The target is the C-terminal domain of probable glutathione S-transferase 7 from Caenorhabditis elegans.

Target sequence: CAWEEAQVNSVADQFKDYLNEVRPYFMVKMGFAEGDLDALAKDVFLPGFKKHYGFFANFLKSAGSGYLVGDSLTFVDLLVAQHTADLLAANAALLDEFPQFKAHQEKVHSNANIKKWLETRPVTPF

Starting nanobody, numbered sequentially along the chain: QVQLQESGGGSVQAGGSLKLSCAASGRPLEYYDIGWFRQAPGQDREFVATITRTGSTNYADSVKGRFTISRDNAKNTGYLQMNSLKPEDTAVYYCAAEFSYLLFPEIEEDYWGQGTQVTVSS

Structure prediction before any mutation:
């Protein structure tokens, strides 16, 4: 519905703001830029992560469903859950302050439709 | 500068095995899907196998059950284990990497290696 669509767009805008704030860290981490990765982790990534995961926690609490918006899975859950999974793989301790996002990631990624999509999606880069 | 370098090719008898490696420099492969392709003389380049950034695999029907794609992100390397090789597997094998990290969807980068020859004798 229009109300849920507006809420999804709001969470997506928050995720974009997060990405903009942490972008310098990730550009160095991914090898697209040079820089002091440890300093960027401390001064850019960690503050941005804590600030924005705090906002995402508020969305999760307001929905009350285990999803970020309403009662059902939406694309913002997929974005946040995949990012959470990447963070857990890199440093599981990052999510100690946000255990609800460990649970959120598990819920999203155990969804049968998502698992089927991930296992069967075509990868034809050429 | 990003480079993919294949190794492990060579000549084997039919029924034999080879393991190809695809080593990357300049970019962490953990943000990329990895694919193997092959080209026999006079033929178009043909899909062989892919492994996504998150570990999902897909294979051409002609190699299913015989080939296994894998990756080791800590070593920045992808692999293709080729068992039960047949003369029709003879080709130059190319490794490819496509950026697939959804956090930054505007980034569109893909790379190819130079290729490594695999020759299977009857």

Every structure and binding outcome here comes from computation rather than experiment.

The first variant puts isoleucine in place of Phe99 in the binder's CDR3. Its predicted interaction loses a great deal of strength against the starting design. Phe99 rests against the target's Met30 and Phe32, whereas the variant cannot be placed reliably on the target. Isoleucine is also hydrophobic, so the flat aromatic ring is probably what suits this patch.

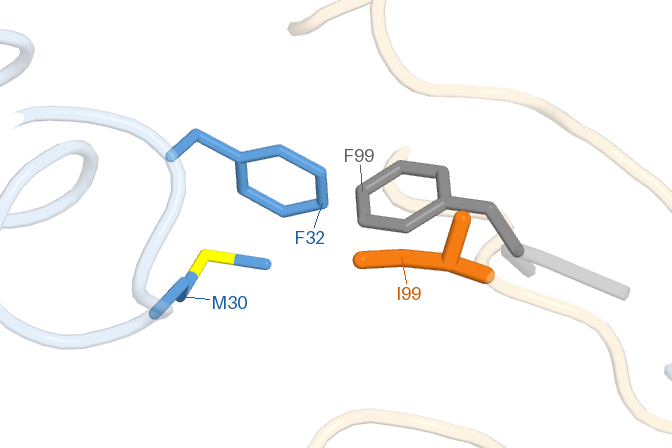
Isoleucine in place of Phe99 near target Met30 and Phe32, with the old side chain gray, the new one orange and target residues blue. Each close-up shows one of several predicted models, with close polar atoms joined by dashes; only those that persist from model to model count as bonds in the text.

Next come proline in place of Thr50 in CDR2 and, in CDR3, phenylalanine in place of Leu103 and methionine in place of Phe104. The binder is predicted to hold the target more loosely than the starting design, which remains the current lead. Thr50 only grazes target Val123, but Leu103 contacts Phe15, Leu19, Phe26 and His83, and Phe104 contacts Arg23, Phe26, Met27 and Met30. Disturbing this largely hydrophobic fit may be costly, as may proline's backbone constraint, but the variant's placement is too uncertain to say.

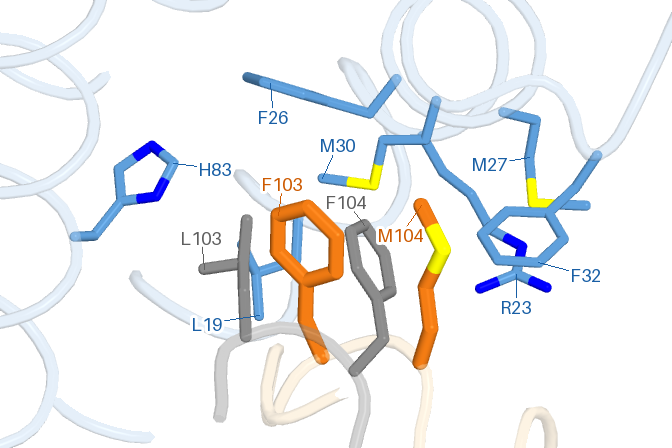
Phenylalanine in place of Leu103 and methionine in place of Phe104, with target Leu19, Arg23, Phe26, Met27, Met30 and His83.

With phenylalanine in place of Tyr101 in CDR3, the complex is expected to form less readily than with the current lead. Tyr101 lies against the target's Met30 and Asp86. The change removes only a hydroxyl, yet leaves no dependable binding geometry. That hydroxyl has no modelled hydrogen bond to the target, so the contacts do not explain the loss.

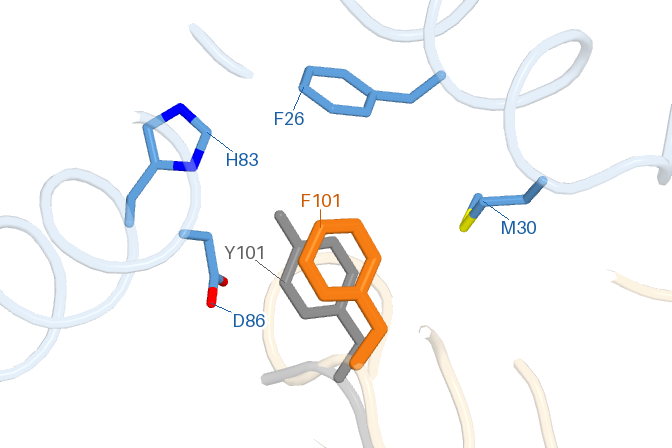
Phenylalanine in place of Tyr101, with target Phe26, Met30, His83 and Asp86.

The next variant has serine in place of Thr52 in CDR2 and leucine in place of Ile107 in CDR3. Predicted recognition is poorer than in the current lead. Thr52 just brushes target Arg121, while Ile107 leans on Phe32. Both changes are conservative, but both remove branching next to the backbone, which may matter for local shape. The variant's placement is unresolved, and neither change can be singled out.

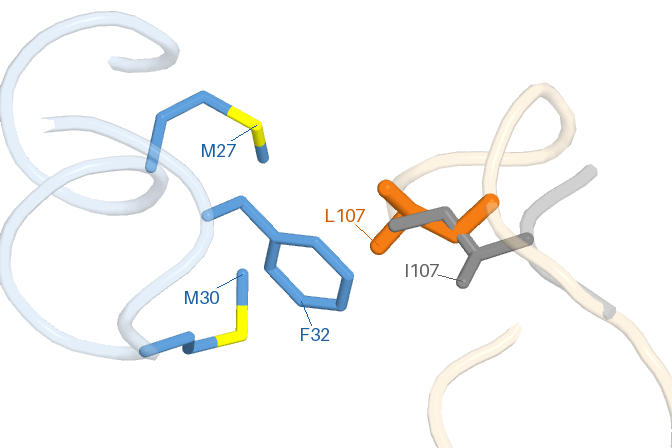
Leucine in place of Ile107, with target Met27, Met30 and Phe32.

Now CDR3 takes phenylalanine in place of Tyr101, tyrosine in place of Leu103 and tryptophan in place of Phe104. Predicted affinity increases, and this becomes the current lead. Tyr103 keeps leucine's contacts with target Phe15, Leu19 and His83, trades Phe26 for Gln82, and adds hydrogen bonds to His83 and Asp86. A ring tipped with a hydroxyl plausibly suits this hydrophobic site with its polar edge. Trp104 covers Leu19, Phe26 and Met30, while Phe101 keeps only Asp86.

The whole binder shifts: its Asn58 gains a hydrogen bond to the target's Glu119 backbone, and its Arg27 loses one to Gly31. Credit belongs to the combination, especially since Phe101 alone was unfavourable.

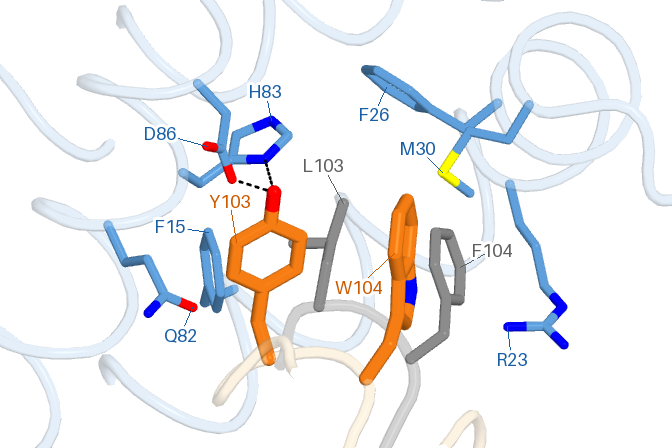
Tyrosine in place of Leu103 and tryptophan in place of Phe104, with target Phe15, Arg23, Phe26, Met30, Gln82, His83 and Asp86.

With alanine in place of Gly35 in CDR1 and glutamate in place of Arg53 in CDR2, interaction is predicted to be strongly disfavoured relative to the current lead. Gly35 scarcely reaches target Val123, whereas Arg53 forms a salt bridge with Asp86. The variant has no trustworthy placement. Facing that aspartate with another negative charge is the likely problem, although the added methyl at position 35 could contribute.

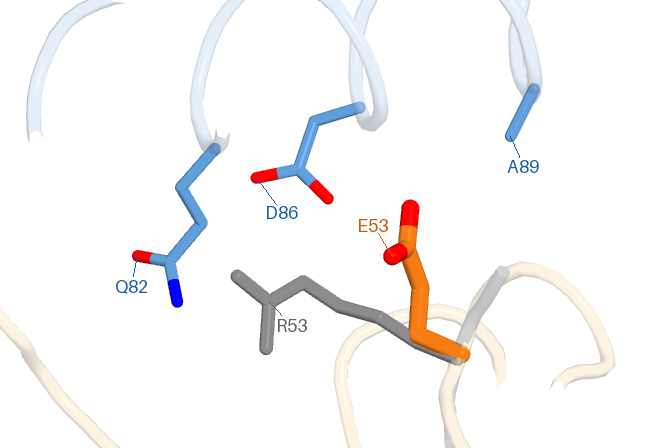
Glutamate in place of Arg53, laid onto the earlier design's pose, with target Gln82, Asp86 and Ala89.

Lysine in place of Glu98 in CDR3 follows. The modelled interaction gains strength over the current lead, and the change is kept. Glu98 touches target Val123, while Lys98 lies against the terminal Phe126, where its long aliphatic stem may suit the ring. Elsewhere, binder Ala96 gains contact with Phe126 and Phe101 regains Met30, though Asn58 lets go of Glu119. No new salt bridge appears, so better packing is a plausible explanation.

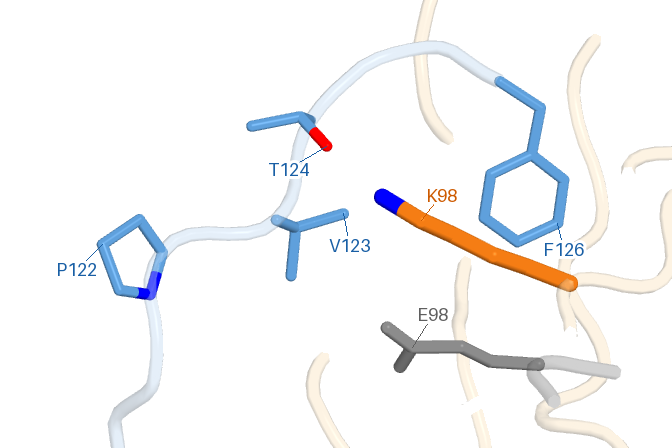
Lysine in place of Glu98, with target Pro122, Val123, Thr124 and Phe126.

After CDR3 receives serine in place of Phe101, proline in place of Leu102 and phenylalanine in place of Trp104, the binder is predicted to hold on far more loosely than the current lead. Ser101 gives up the target's Met30 and Asp86. Pro102 loses leucine's packing and backbone hydrogen bond with Gln82. Phe104 retains Phe26 and Met30 but exchanges Leu19 for Met27. The loss of aromatic surface may matter, but this variant cannot apportion the cost.

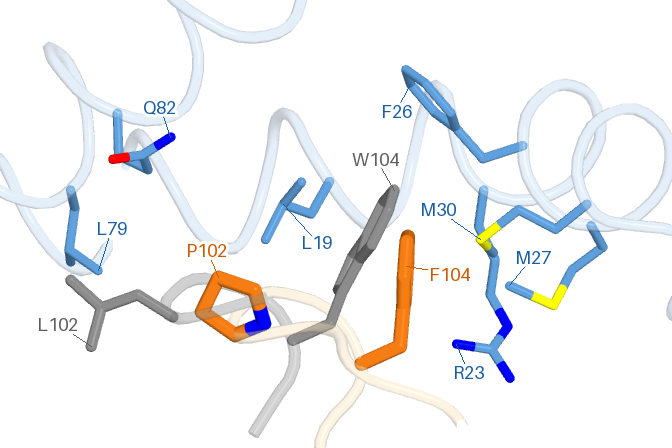
Phenylalanine in place of Trp104 and proline in place of Leu102, with target Leu19, Arg23, Phe26, Met27, Met30, Leu79 and Gln82.

If the binder carries valine in place of Ser56 in CDR2, the complex is expected to form about as readily, and the current lead stays. Ser56 skims target Leu118, while Val56 settles against Glu119. A hydrophobic group probably gains little beside a charged residue at the interface's edge.

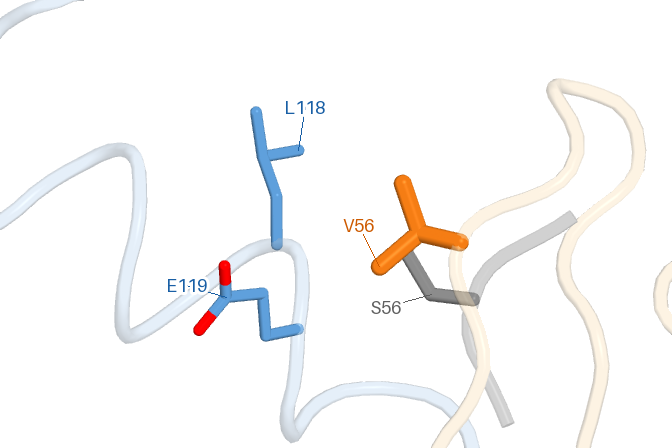
Valine in place of Ser56, with target Leu118 and Glu119.

Another CDR3 variant combines leucine in place of Tyr103, glycine in place of Glu106 and serine in place of Glu109. Predicted recognition is far poorer than in the current lead, and no reliable arrangement emerges. Leucine cannot make Tyr103's hydrogen bonds to target His83 and Asp86, glycine cannot form Glu106's salt bridge with Arg23, and serine has less reach than Glu109 toward Phe32. Any or all of these losses could be responsible.

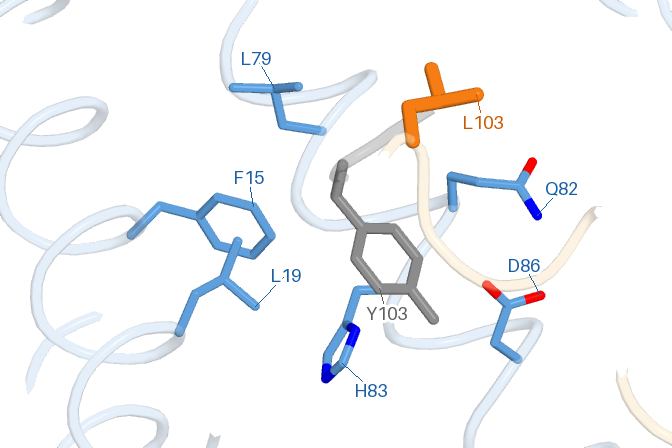
Leucine in place of Tyr103, with target Phe15, Leu19, Leu79, Gln82, His83 and Asp86.

At the base of CDR3, the next variant has lysine in place of Ala96 and isoleucine in place of Ala97. Computed affinity increases, and both changes enter the current lead. Ala96 sits against target Phe126, but Lys96 only brushes it and Pro125, and Ile97 is as marginal a contact as the alanine was. Binder Phe101 also loses Met30, and Arg27 loses Gly31. The contacts do not explain this gain; the larger side chains might support the loop's shape.

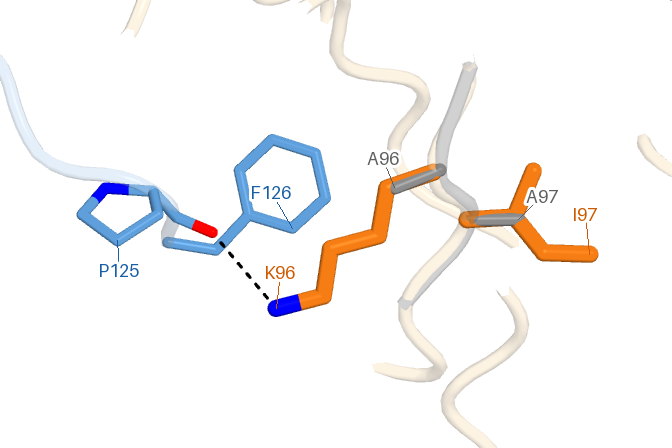
Lysine in place of Ala96 and isoleucine in place of Ala97, with target Pro125 and Phe126.

With lysine in place of Thr52 in CDR2, the predicted interaction is essentially unaffected, and the current lead is retained. Where threonine made slight contact, lysine brings a positive charge close to the target's Arg121, and binder Asp33 loses its salt bridge to that arginine. Both look unfavourable, so the neutral outcome suggests that this charge pairing contributes little.

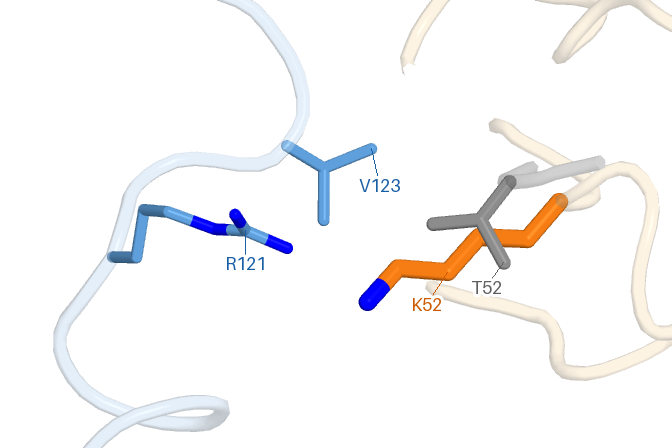
Lysine in place of Thr52, with target Arg121 and Val123.

Next, CDR3 takes tyrosine in place of Leu102 and threonine in place of Ile107. The modelled interaction loses considerable strength against the current lead. Tyr102 still touches target Gln82 but lacks the backbone hydrogen bond, and Thr107 offers Phe32 a smaller, more polar surface. Despite some new contacts, binder Arg53 loses its hydrogen bond to Gln82, Asp33 its bridge to Arg121, and Glu109 its contact with Phe32. Bulk at 102 or weaker hydrophobic cover at 107 could be the cause.

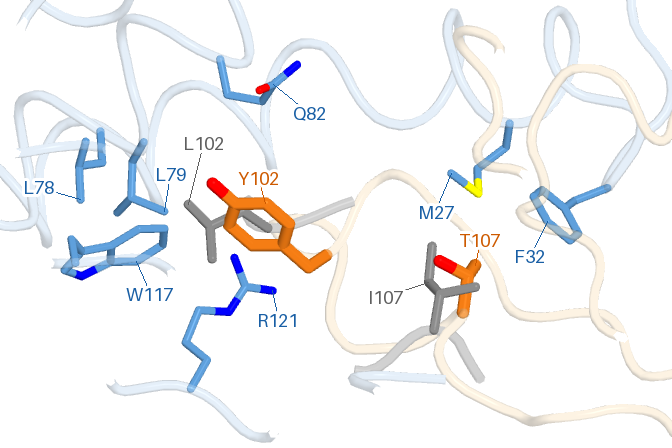
Tyrosine in place of Leu102 and threonine in place of Ile107, with target Met27, Phe32, Leu78, Leu79, Gln82, Trp117 and Arg121.

After a single change, proline in place of Leu102, the binder is predicted to hold the target more tightly, and this becomes the current lead. Proline makes no lasting target contact, and the binder's hydrogen bonds from Leu102 and Arg53 to Gln82 disappear, as does the Asp33 salt bridge. In exchange, CDR1 engages: binder Arg27 hydrogen-bonds to the target's Gly31 backbone, while Glu30 forms a salt bridge and Tyr31 a hydrogen bond with target Lys29.

Proline may stiffen CDR3 in a useful shape. This result also suggests that the earlier proline-containing variant suffered from its changes at 101 and 104, and that the Gln82 hydrogen bonds just lost are dispensable.

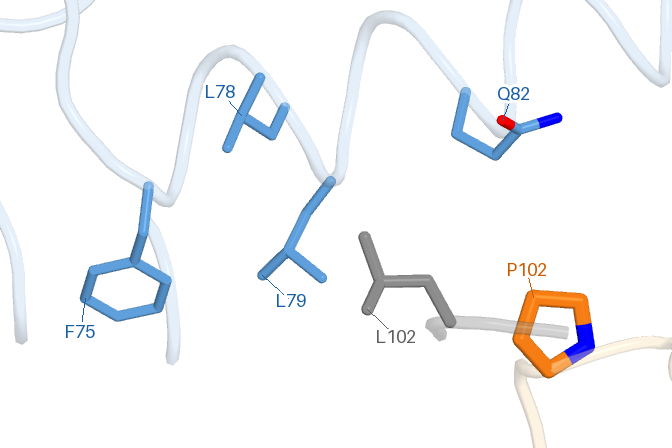
Proline in place of Leu102, with target Phe75, Leu78, Leu79 and Gln82.

With tyrosine in place of Asn58 in CDR2 and serine in place of Tyr103 in CDR3, the complex is expected to form much less readily than with the current lead. Tyr58 keeps target Val123 and adds Pro125. Ser103 still touches Leu19 and hydrogen-bonds to His83, but loses Phe15 and the bonds to Asp86 and the Gln82 backbone. Binder Ile107 also leaves Met27. Although the changes are not separated, a hydroxyl without its ring probably cannot fill the site at 103.

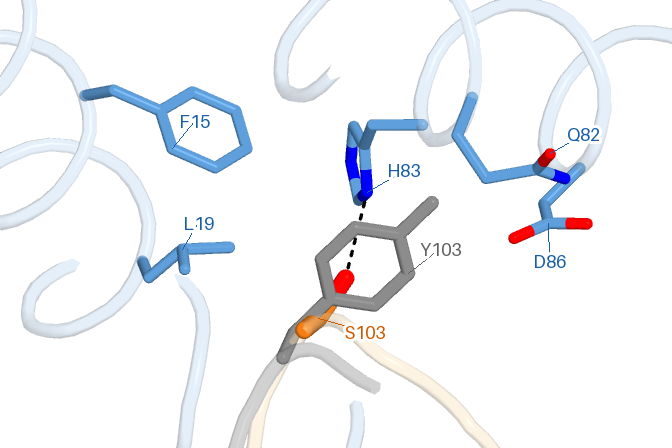
Serine in place of Tyr103, with target Phe15, Leu19, Gln82, His83 and Asp86.

The best design overall carries Lys96, Ile97, Lys98, Phe101, Pro102, Tyr103 and Trp104, all in CDR3. It is predicted to bind far better than the start, with a confidently modelled interface.

Final sequence: QVQLQESGGGSVQAGGSLKLSCAASGRPLEYYDIGWFRQAPGQDREFVATITRTGSTNYADSVKGRFTISRDNAKNTGYLQMNSLKPEDTAVYYCKIKFSFPYWPEIEEDYWGQGTQVTVSS

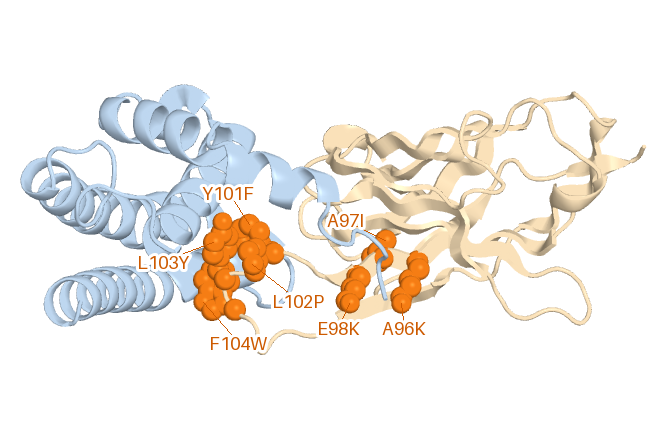
The final complex, with the target pale blue, the binder pale orange and side chains that differ from the start as orange spheres.

For this target, the predictions favour an aromatic CDR3 spread across a hydrophobic helical face. Binder Phe99 covers target Met30 and Phe32, Phe101 meets Phe26, Met30 and Asp86, and Trp104 spans Leu19, Arg23, Phe26, Met27 and Met30. Tyrosine at 103 both covers Phe15 and Leu19 and hydrogen-bonds around His83 and Asp86. Proline is favoured at 102, lysine at 98 beside target Phe126, and the Lys96 and Ile97 pair at the loop's base.

Around that core, the best design keeps Ile107 against target Met27 and Phe32, and complementary charges: binder Arg53 with Asp86, Glu106 with Arg23, and Glu30 with Lys29. The predictions argue against losing the ring at 99 and, less certainly because those changes came in groups, against small side chains at 101 and 103, replacing Ile107, or an acid facing Asp86. Lysine at 52 and valine at 56 bring no predicted benefit.